# Substitutions in a minibinder against Anapc10

The starting design is an 84-residue minibinder that lays its third strand alongside a strand of its target, Anapc10 from Apansporoblastina. All structures and binding outcomes here are computed, not measured.

Target: MIEFQLSSSKRGYGLKELLLEDLKEYWSSDAVLPHRITILFNKKEFIYSIELYLSFSKDESYTPENVNWYFNGVERSVNLTEPEGWTAFMICDKTAKIDLVITGNHTDGKDSHVRNLRIKKSPEEIFYF

Starting binder: MEFSKEIEEKLKELPEEVAEEVRKILKALKENGVDEVEMKVFEKKGNLIIVLSFPAKKVDKEKLKFADYELPEGWVEIALVVSQ

The predicted pose of the binder on its target:
């Protein structure tokens, strides 16, 4: 069992849209920065990466640029440059909780769009859900 | 009945173990002052996905153990993904 939480969502643009495999759909936040995705497993799982499908060409100022993520007391950060496609946030550890925090968007955008999320157990193995 | 007849009917269509987990979350939400919840159920790749949406303004952050963030205006969502 996996639990997902979004810090905010625009009605019709929430977890259903984020978790479906239709890249025309997306999650849109509906708040001031930062925006957060929390992932909880019912027991520690080895996680290779969390991956978000991002599209600067479609989402422009709604595209995440500055992202922090947290697991097991570890903090990691990245600054993305006009991402287009699956963007990986590396874990490589056993964890029961992962937080991804969008702290900034391209062009000083307020709300973020994320078109899909997947979890990898290895470079080739998706944690199917 | 925790929130509505519609939610109770959706719970009855879930496997009992899944419905029990959803009821625990609904009870926690009610105990923390949430009085409005929307529930969606769908399938993806043999998994059952239950999405609960509720107004953020009614959540006491310190009483809910499954979320550790500042409460914005608008709606918060939680999803359970259960493999079959």
């Amino acid at each position: 069992m996996i639990e997902f939480q979004l810090s905010s969502s625009k009605r019709g643009y929430g977890l259903k849209e984020l978790l479906l495999e239709d890249l025309k759909e997306y999650w849109s936040s509906d708040a001031v920065l930062p925006h957060r995705i929390t992932i909880l497993f019912n027991k520690k799982e080895f996680i290779y990466s969390i991956e978000l499908y991002l599209s600067f060409s479609k989402d422009e100022s709604y595209t995440p640029e500055n992202v922090n993520w947290y697991f097991n007391g570890v903090e990691r950060s990245v600054n993305l440059t006009e991402p287009e496609g699956w963007t990986a946030f590396m874990i490589c550890d056993k964890t029961a909780k992962i937080d991804l925090v969008i702290t900034g968007n391209h062009t000083d955008g307020k709300d973020s769009h994320v078109r899909n999320l997947r979890i990898k157990k290895s470079p080739e193995e998706i944690f199917y859900f | 009945m925790e929130f509505s007849k519609e939610i109770e009917e959706k719970l009855k269509e879930l496997p009992e173990e899944v419905a029990e987990e959803v009821r625990k979350i609904l009870k926690a939400l009610k105990e923390n002052g949430v009085d409005e919840v929307e529930m969606k159920v769908f399938e993806k790749k043999g998994n059952l996905i239950i999405v609960l949406s509720f107004p953020a303004k009614k959540v006491d952050k310190e009483k809910l153990k499954f979320a550790d963030y500042e409460l914005p205006e608008g709606w918060v969502e939680i999803a359970l993904v259960v493999s079959q």

Binder residues W75, E77, A79 and V81 form backbone hydrogen bonds with target S9, L6, F4 and I2, respectively. Binder F42 and V51 rest against a target helix, while binder E38 and K45 form salt bridges with target R11 and E21. Each mutant is built on and compared with the current lead, initially this design, and its substitutions carry forward only if it takes over.

## E38S/A67Y

Problem: Would E38S/A67Y outcompete the current lead for the target?

Solution: Plausibly not; the predictions look evenly matched. Serine on the first strand gives up the salt bridge to target R11, and loop residue 67 still only grazes target Q5. Binder S83 gains contact with target Y128. The bridge seems dispensable, or its loss is offset.

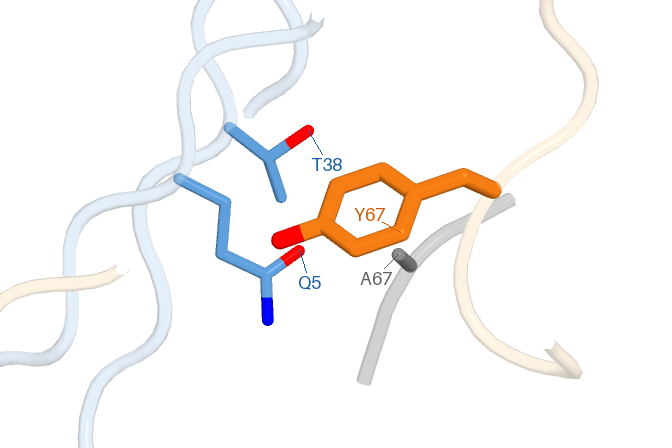
A67Y near target Q5 and T38, with the old side chain gray, the new one orange and target residues blue. Throughout, dashed lines are the polar contacts of just the one model drawn; the text counts only contacts that most of the models share.

## E77V/A79V

Problem: Should E77V/A79V be avoided?

Solution: Yes, predicted binding drops sharply, and no reliable bound arrangement emerges. Both original residues lie against target L15. Branched valines may crowd that spot, and V77 cannot make a side-chain hydrogen bond.

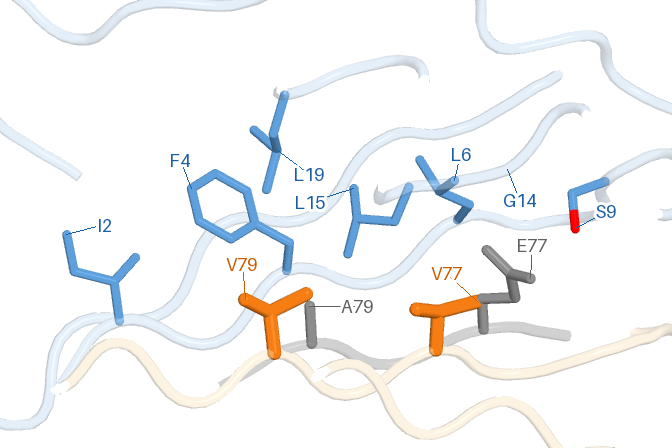
E77V/A79V with target F4, L6 and L15.

## E77Q/L80I

Problem: What happens to binding in the E77Q/L80I mutant?

Solution: It likely goes down. Q77 keeps its hydrogen bond to the target L15 backbone, but strand pairing with target L6 and S9 disappears. I80 loses target E3. Although binder A79 gains packing against target F4, the pairing appears to fray.

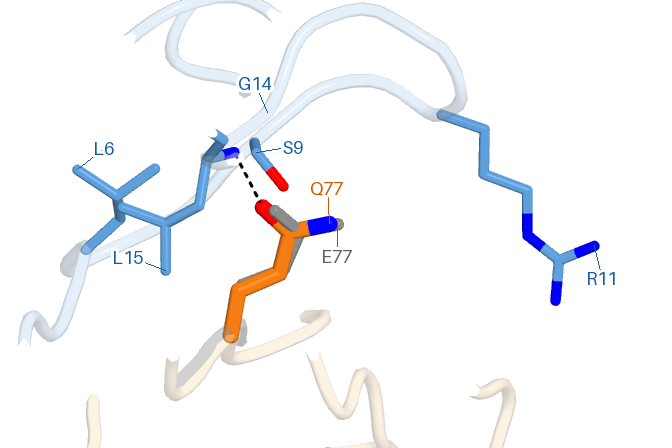
E77Q with target L6, S9 and L15.

## E73S/I78L

Problem: How is binding affected by E73S/I78L?

Solution: It isn't, really, in the prediction. Loop residue 73 loses a faint contact with target D30, and strand residue 78 trades packing on target E3 for several glancing contacts. Neither side chain seems critical.

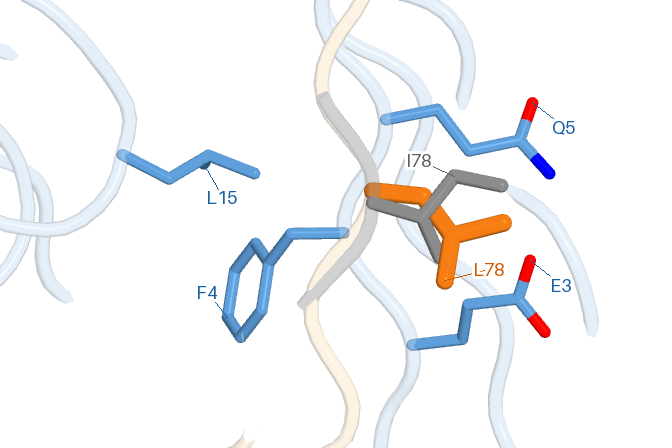
I78L with target E3, F4, Q5 and L15.

## N47R/L80R

Problem: Could you assess whether N47R/L80R makes a better or a worse binder?

Solution: A worse binder, by prediction. R47, on the second strand, adds packing against target Y128, and R80 forms a salt bridge with target E3. However, binder V82 loses target M1. The new charge pair may not replace leucine's hydrophobic fit.

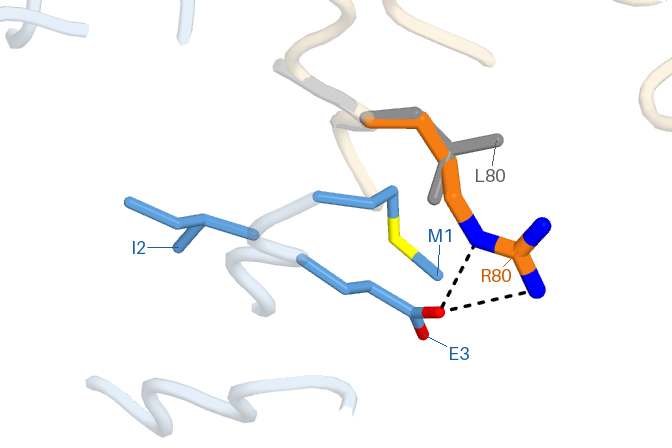
L80R with target M1, I2 and E3.

## Y69H/A79P

Problem: Would Y69H/A79P outcompete the current lead?

Solution: No, it would plausibly lose by a wide margin, with no dependable complex modelled. Loop residue Y69 normally rests on target S7. Proline is the likelier culprit, since it lacks the backbone NH used in strand pairing opposite target F4.

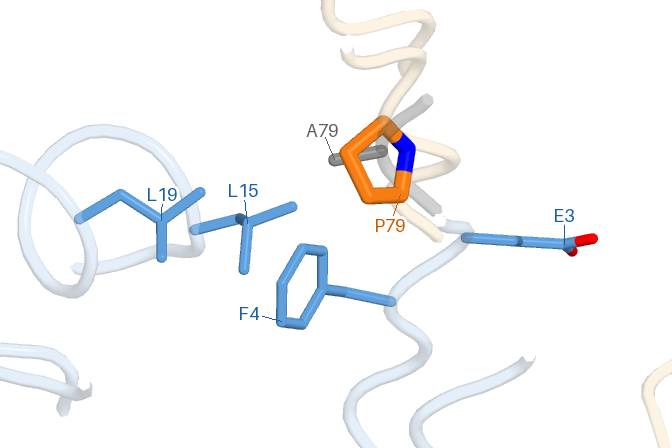
A79P with target F4, L15 and L19.

## F42I/E77D

Problem: Should F42I/E77D be avoided?

Solution: Yes, modelled binding drops. I42, on the first strand, keeps target K16 but loses L20. D77 still bonds to the target L15 backbone but loses L6 and G14, and binder V51 leaves target L15. The smaller side chains may lack the necessary reach.

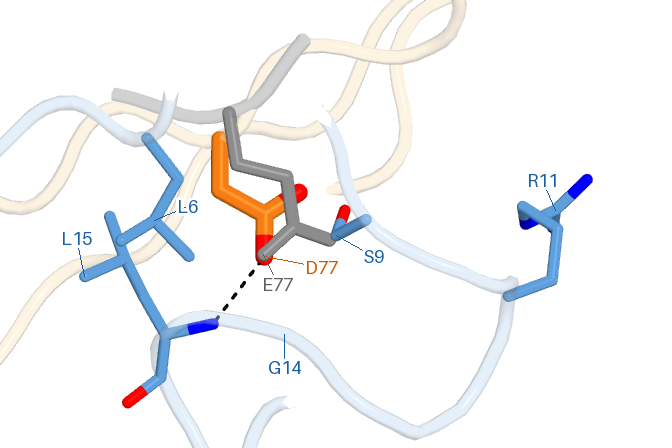
E77D with target L6, G14 and L15.

## P72Y/A79E

Problem: What happens to binding with P72Y/A79E?

Solution: It likely falls steeply, and no binding mode is predicted with confidence. Loop residue P72 only skims target S7, so suspicion falls on E79, which would put a charge against hydrophobic target L15.

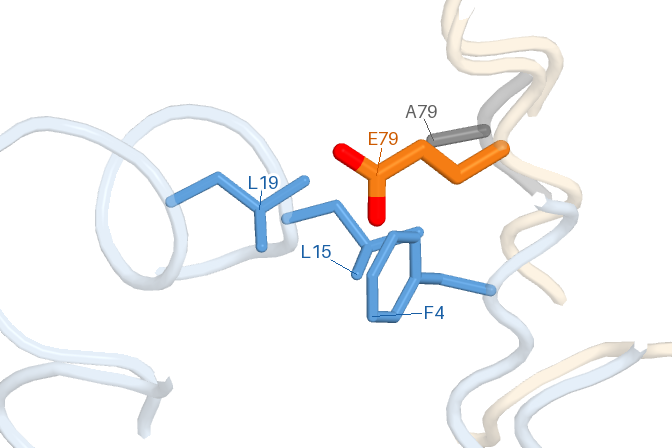
A79E, laid onto the earlier design's pose, with target F4, L15 and L19.

## E21R/K44N

Problem: How is binding affected by E21R/K44N?

Solution: Very positively, in the prediction, and this mutant becomes the current lead. On the second helix, R21 keeps contact with target M1 and adds a salt bridge to target E3 and a hydrogen bond to target N42. On the first strand, N44 settles against target L20, giving up lysine's bonds to the target L19 and F129 backbones. Removing an acid near target E3 plausibly helps, though either substitution could contribute.

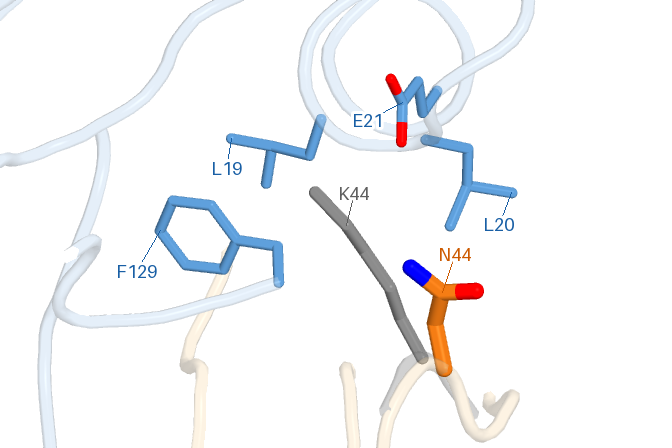
K44N with target L19, L20, E21 and F129.

## N47T/V81A

Problem: Does N47T/V81A make a better or a worse binder?

Solution: A much worse one is predicted. T47 rests on target F129, which asparagine only brushes in the current lead, and binder I49 gains target L19. A81 keeps its backbone pairing but no longer reaches target F4, probably leaving a hydrophobic gap.

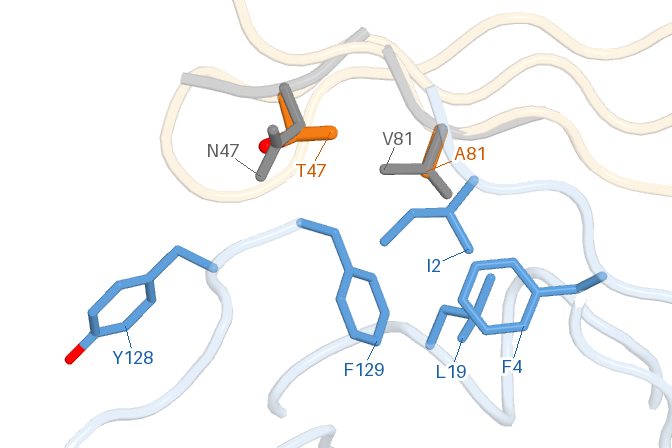
V81A and N47T with target F4, Y128 and F129.

## R21P/D68T

Problem: Would R21P/D68T outcompete the current lead?

Solution: No, plausibly it would lose. P21 retains target M1 but forfeits the bonds to target E3 and N42, and proline may also distort the helix. Loop residue T68 adds only a light touch on target Q5.

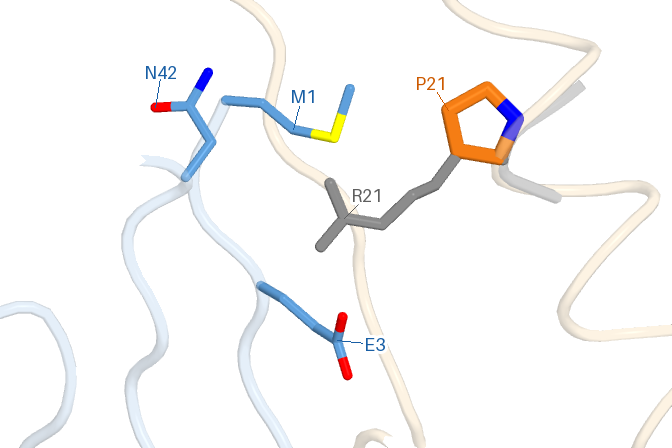
R21P with target M1, E3 and N42.

## Y69Q/E73H

Problem: Should Y69Q/E73H be avoided?

Solution: Yes, predicted binding drops. In this loop, Q69 loses tyrosine's faint contact with target Q5, while H73 gains a hydrogen bond to the target D30 backbone and packing on D30 and A31. These contacts do not explain the decline.

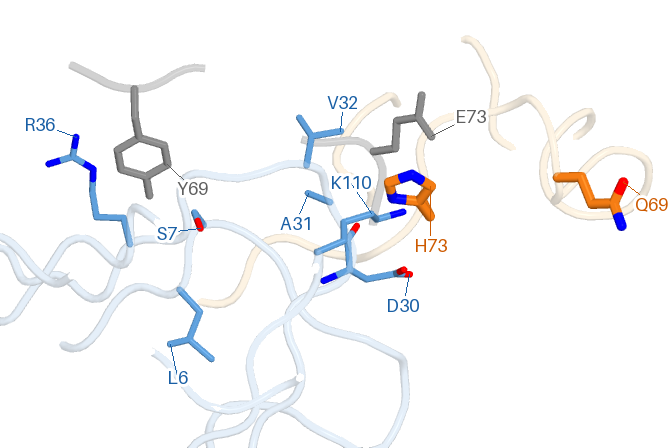
E73H and Y69Q with target S7, D30 and A31.

## R21E/E77V

Problem: What happens to binding with R21E/E77V?

Solution: It likely plummets, leaving no trustworthy complex. The reversion returns an acid to the neighborhood of target E3. Since the starting design docks with that glutamate, valine at 77 probably explains the lost docking.

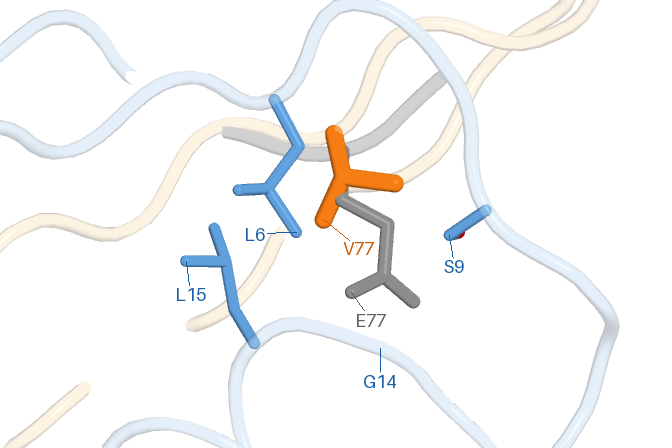
E77V with target L6, S9, G14 and L15.

## R21Y/F66A

Problem: How is binding affected by R21Y/F66A?

Solution: Hardly at all, by prediction. Y21 loses target N42 but still lies against target M1 and hydrogen-bonds to target E3, suggesting that a neutral donor can serve here. Position 66, on the third helix, has no lasting target contact before or after.

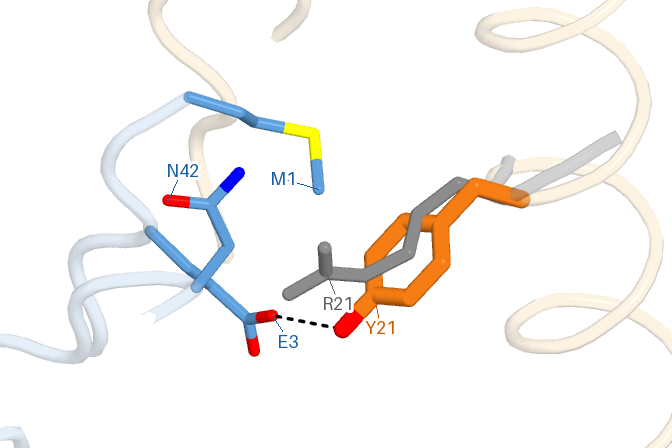
R21Y with target M1, E3 and N42.

## Y69Q/E77Q

Problem: Could you assess whether Y69Q/E77Q makes a better or a worse binder?

Solution: A far worse binder is expected. Q69 moves from grazing target Q5 to resting on target R36, and Q77 keeps all of glutamate's contacts. The contacts offer no explanation, although each substitution also appears in an earlier mutant predicted to be weaker.

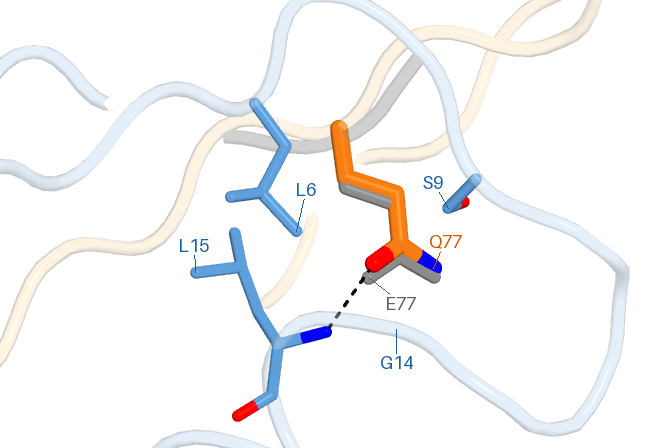
E77Q with target L6, S9, G14 and L15.

## F66Y/W75R

Problem: Would F66Y/W75R outcompete the current lead?

Solution: Yes, plausibly it would, and it takes over, retaining E21R/K44N. Y66 makes no stable target contact. R75 preserves the backbone bond to target S9 and adds packing against target R11. Arginines can stack despite their like charges, which may help here, but neither substitution is tested alone.

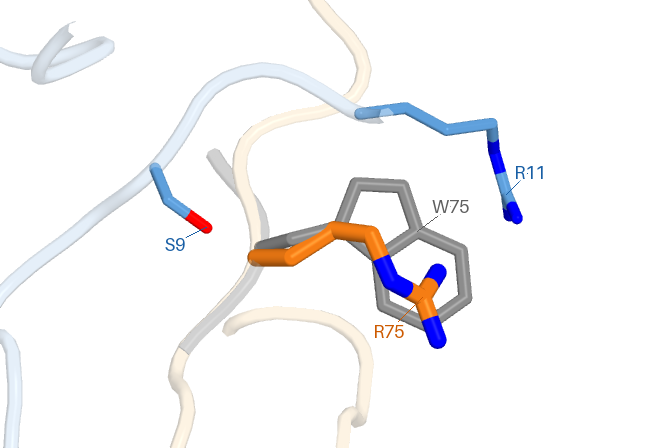
W75R with target S9 and R11.

## E77L/I78Q

Problem: Should E77L/I78Q be avoided?

Solution: Yes, predicted binding drops sharply, and the binder shifts. L77 loses the bonds to target L6 and L15 and merely skims target F4, while Q78 loosens its contact with target E3. Binder R75 and R21 lose their bonds to target S9 and N42, respectively. Leucine probably cannot anchor the strand as glutamate does.

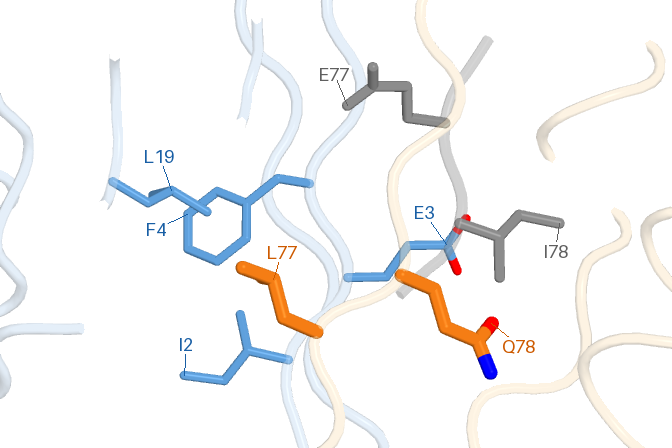
E77L/I78Q, with the old binder laid onto the new pose, near target E3, F4 and L19.

## K45R/P72Y

Problem: What happens to binding with K45R/P72Y?

Solution: It likely stays put. Loop residue R45 keeps the salt bridge to target E21 and adds packing on target Y128 and F129. Residue 72 exchanges a faint contact with target D30 for one with A31. Either basic residue seems adequate at 45.

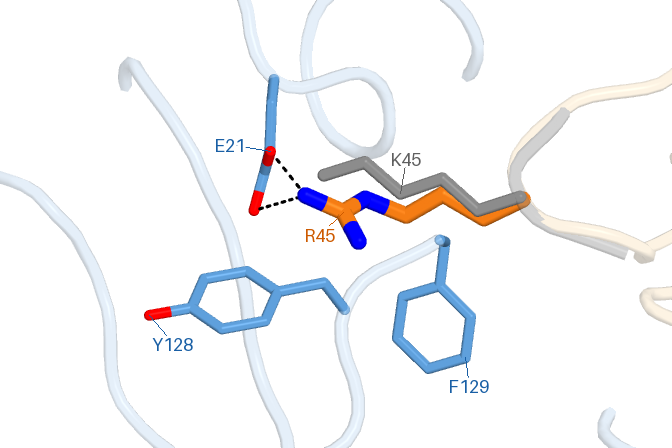
K45R with target E21, Y128 and F129.

## E77D/A79E

Problem: How is binding affected by E77D/A79E?

Solution: Very negatively, in the prediction, with no convincing bound structure. Aspartate shortens the side chain that bonds to the target L15 backbone, and E79 brings a charge beside L15. An earlier mutant with D77 still docks, which points to E79.

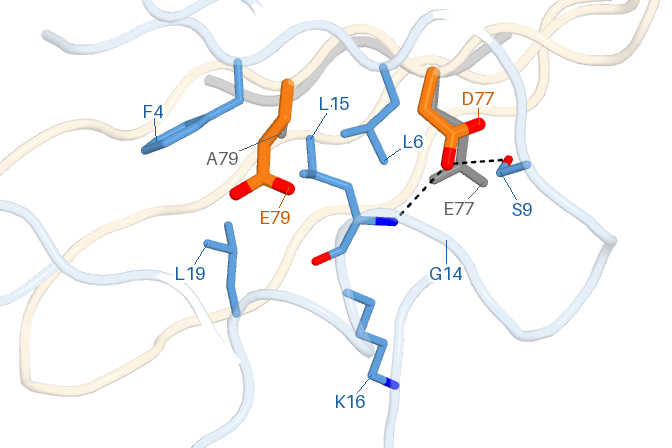
E77D/A79E with target F4, L6 and L15.

## The final design and what the target wants

The best design carries E21R/K44N/F66Y/W75R. It is predicted to bind far better than the starting design, through a confidently modelled interface.

Final binder: MEFSKEIEEKLKELPEEVAERVRKILKALKENGVDEVEMKVFENKGNLIIVLSFPAKKVDKEKLKYADYELPEGRVEIALVVSQ

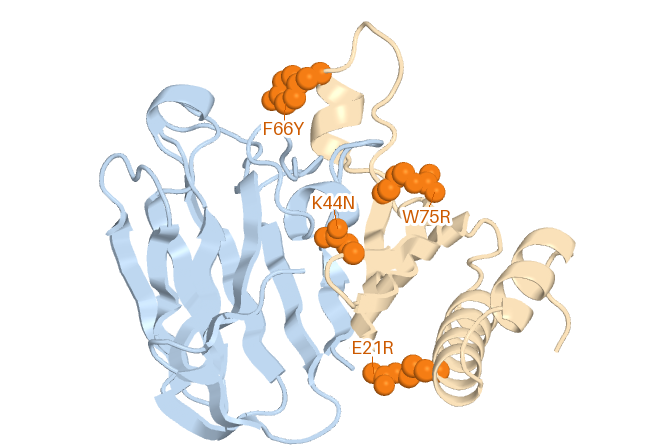
The final complex, with the target pale blue, the binder pale orange and side chains that differ from the start as orange spheres.

The predictions favor an intact binder strand from 75 to 81, paired with target S9, L6, F4 and I2. They favor glutamate at 77, bonded to the target L15 backbone, and a small alanine at 79 against that leucine. Every mutant altering either position fares worse, though always with a second substitution present. Hydrophobic packing also appears to matter, with binder V81 on target F4, L80 on target M1 and F42 on target K16 and L20.

Around this core, the predictions favor a long hydrogen-bond donor at binder position 21, arginine or tyrosine, facing target E3. N44 and R75 belong to the improved mutants, and a basic residue at 45 suits target E21. Binder positions 38, 66, 67 and 72 seem more forgiving, whereas every mutant replacing Y69 declines. The predictions argue against proline at 21 or 79, added bulk or charge at 79, hydrophobic residues at 77 and a smaller side chain at 81.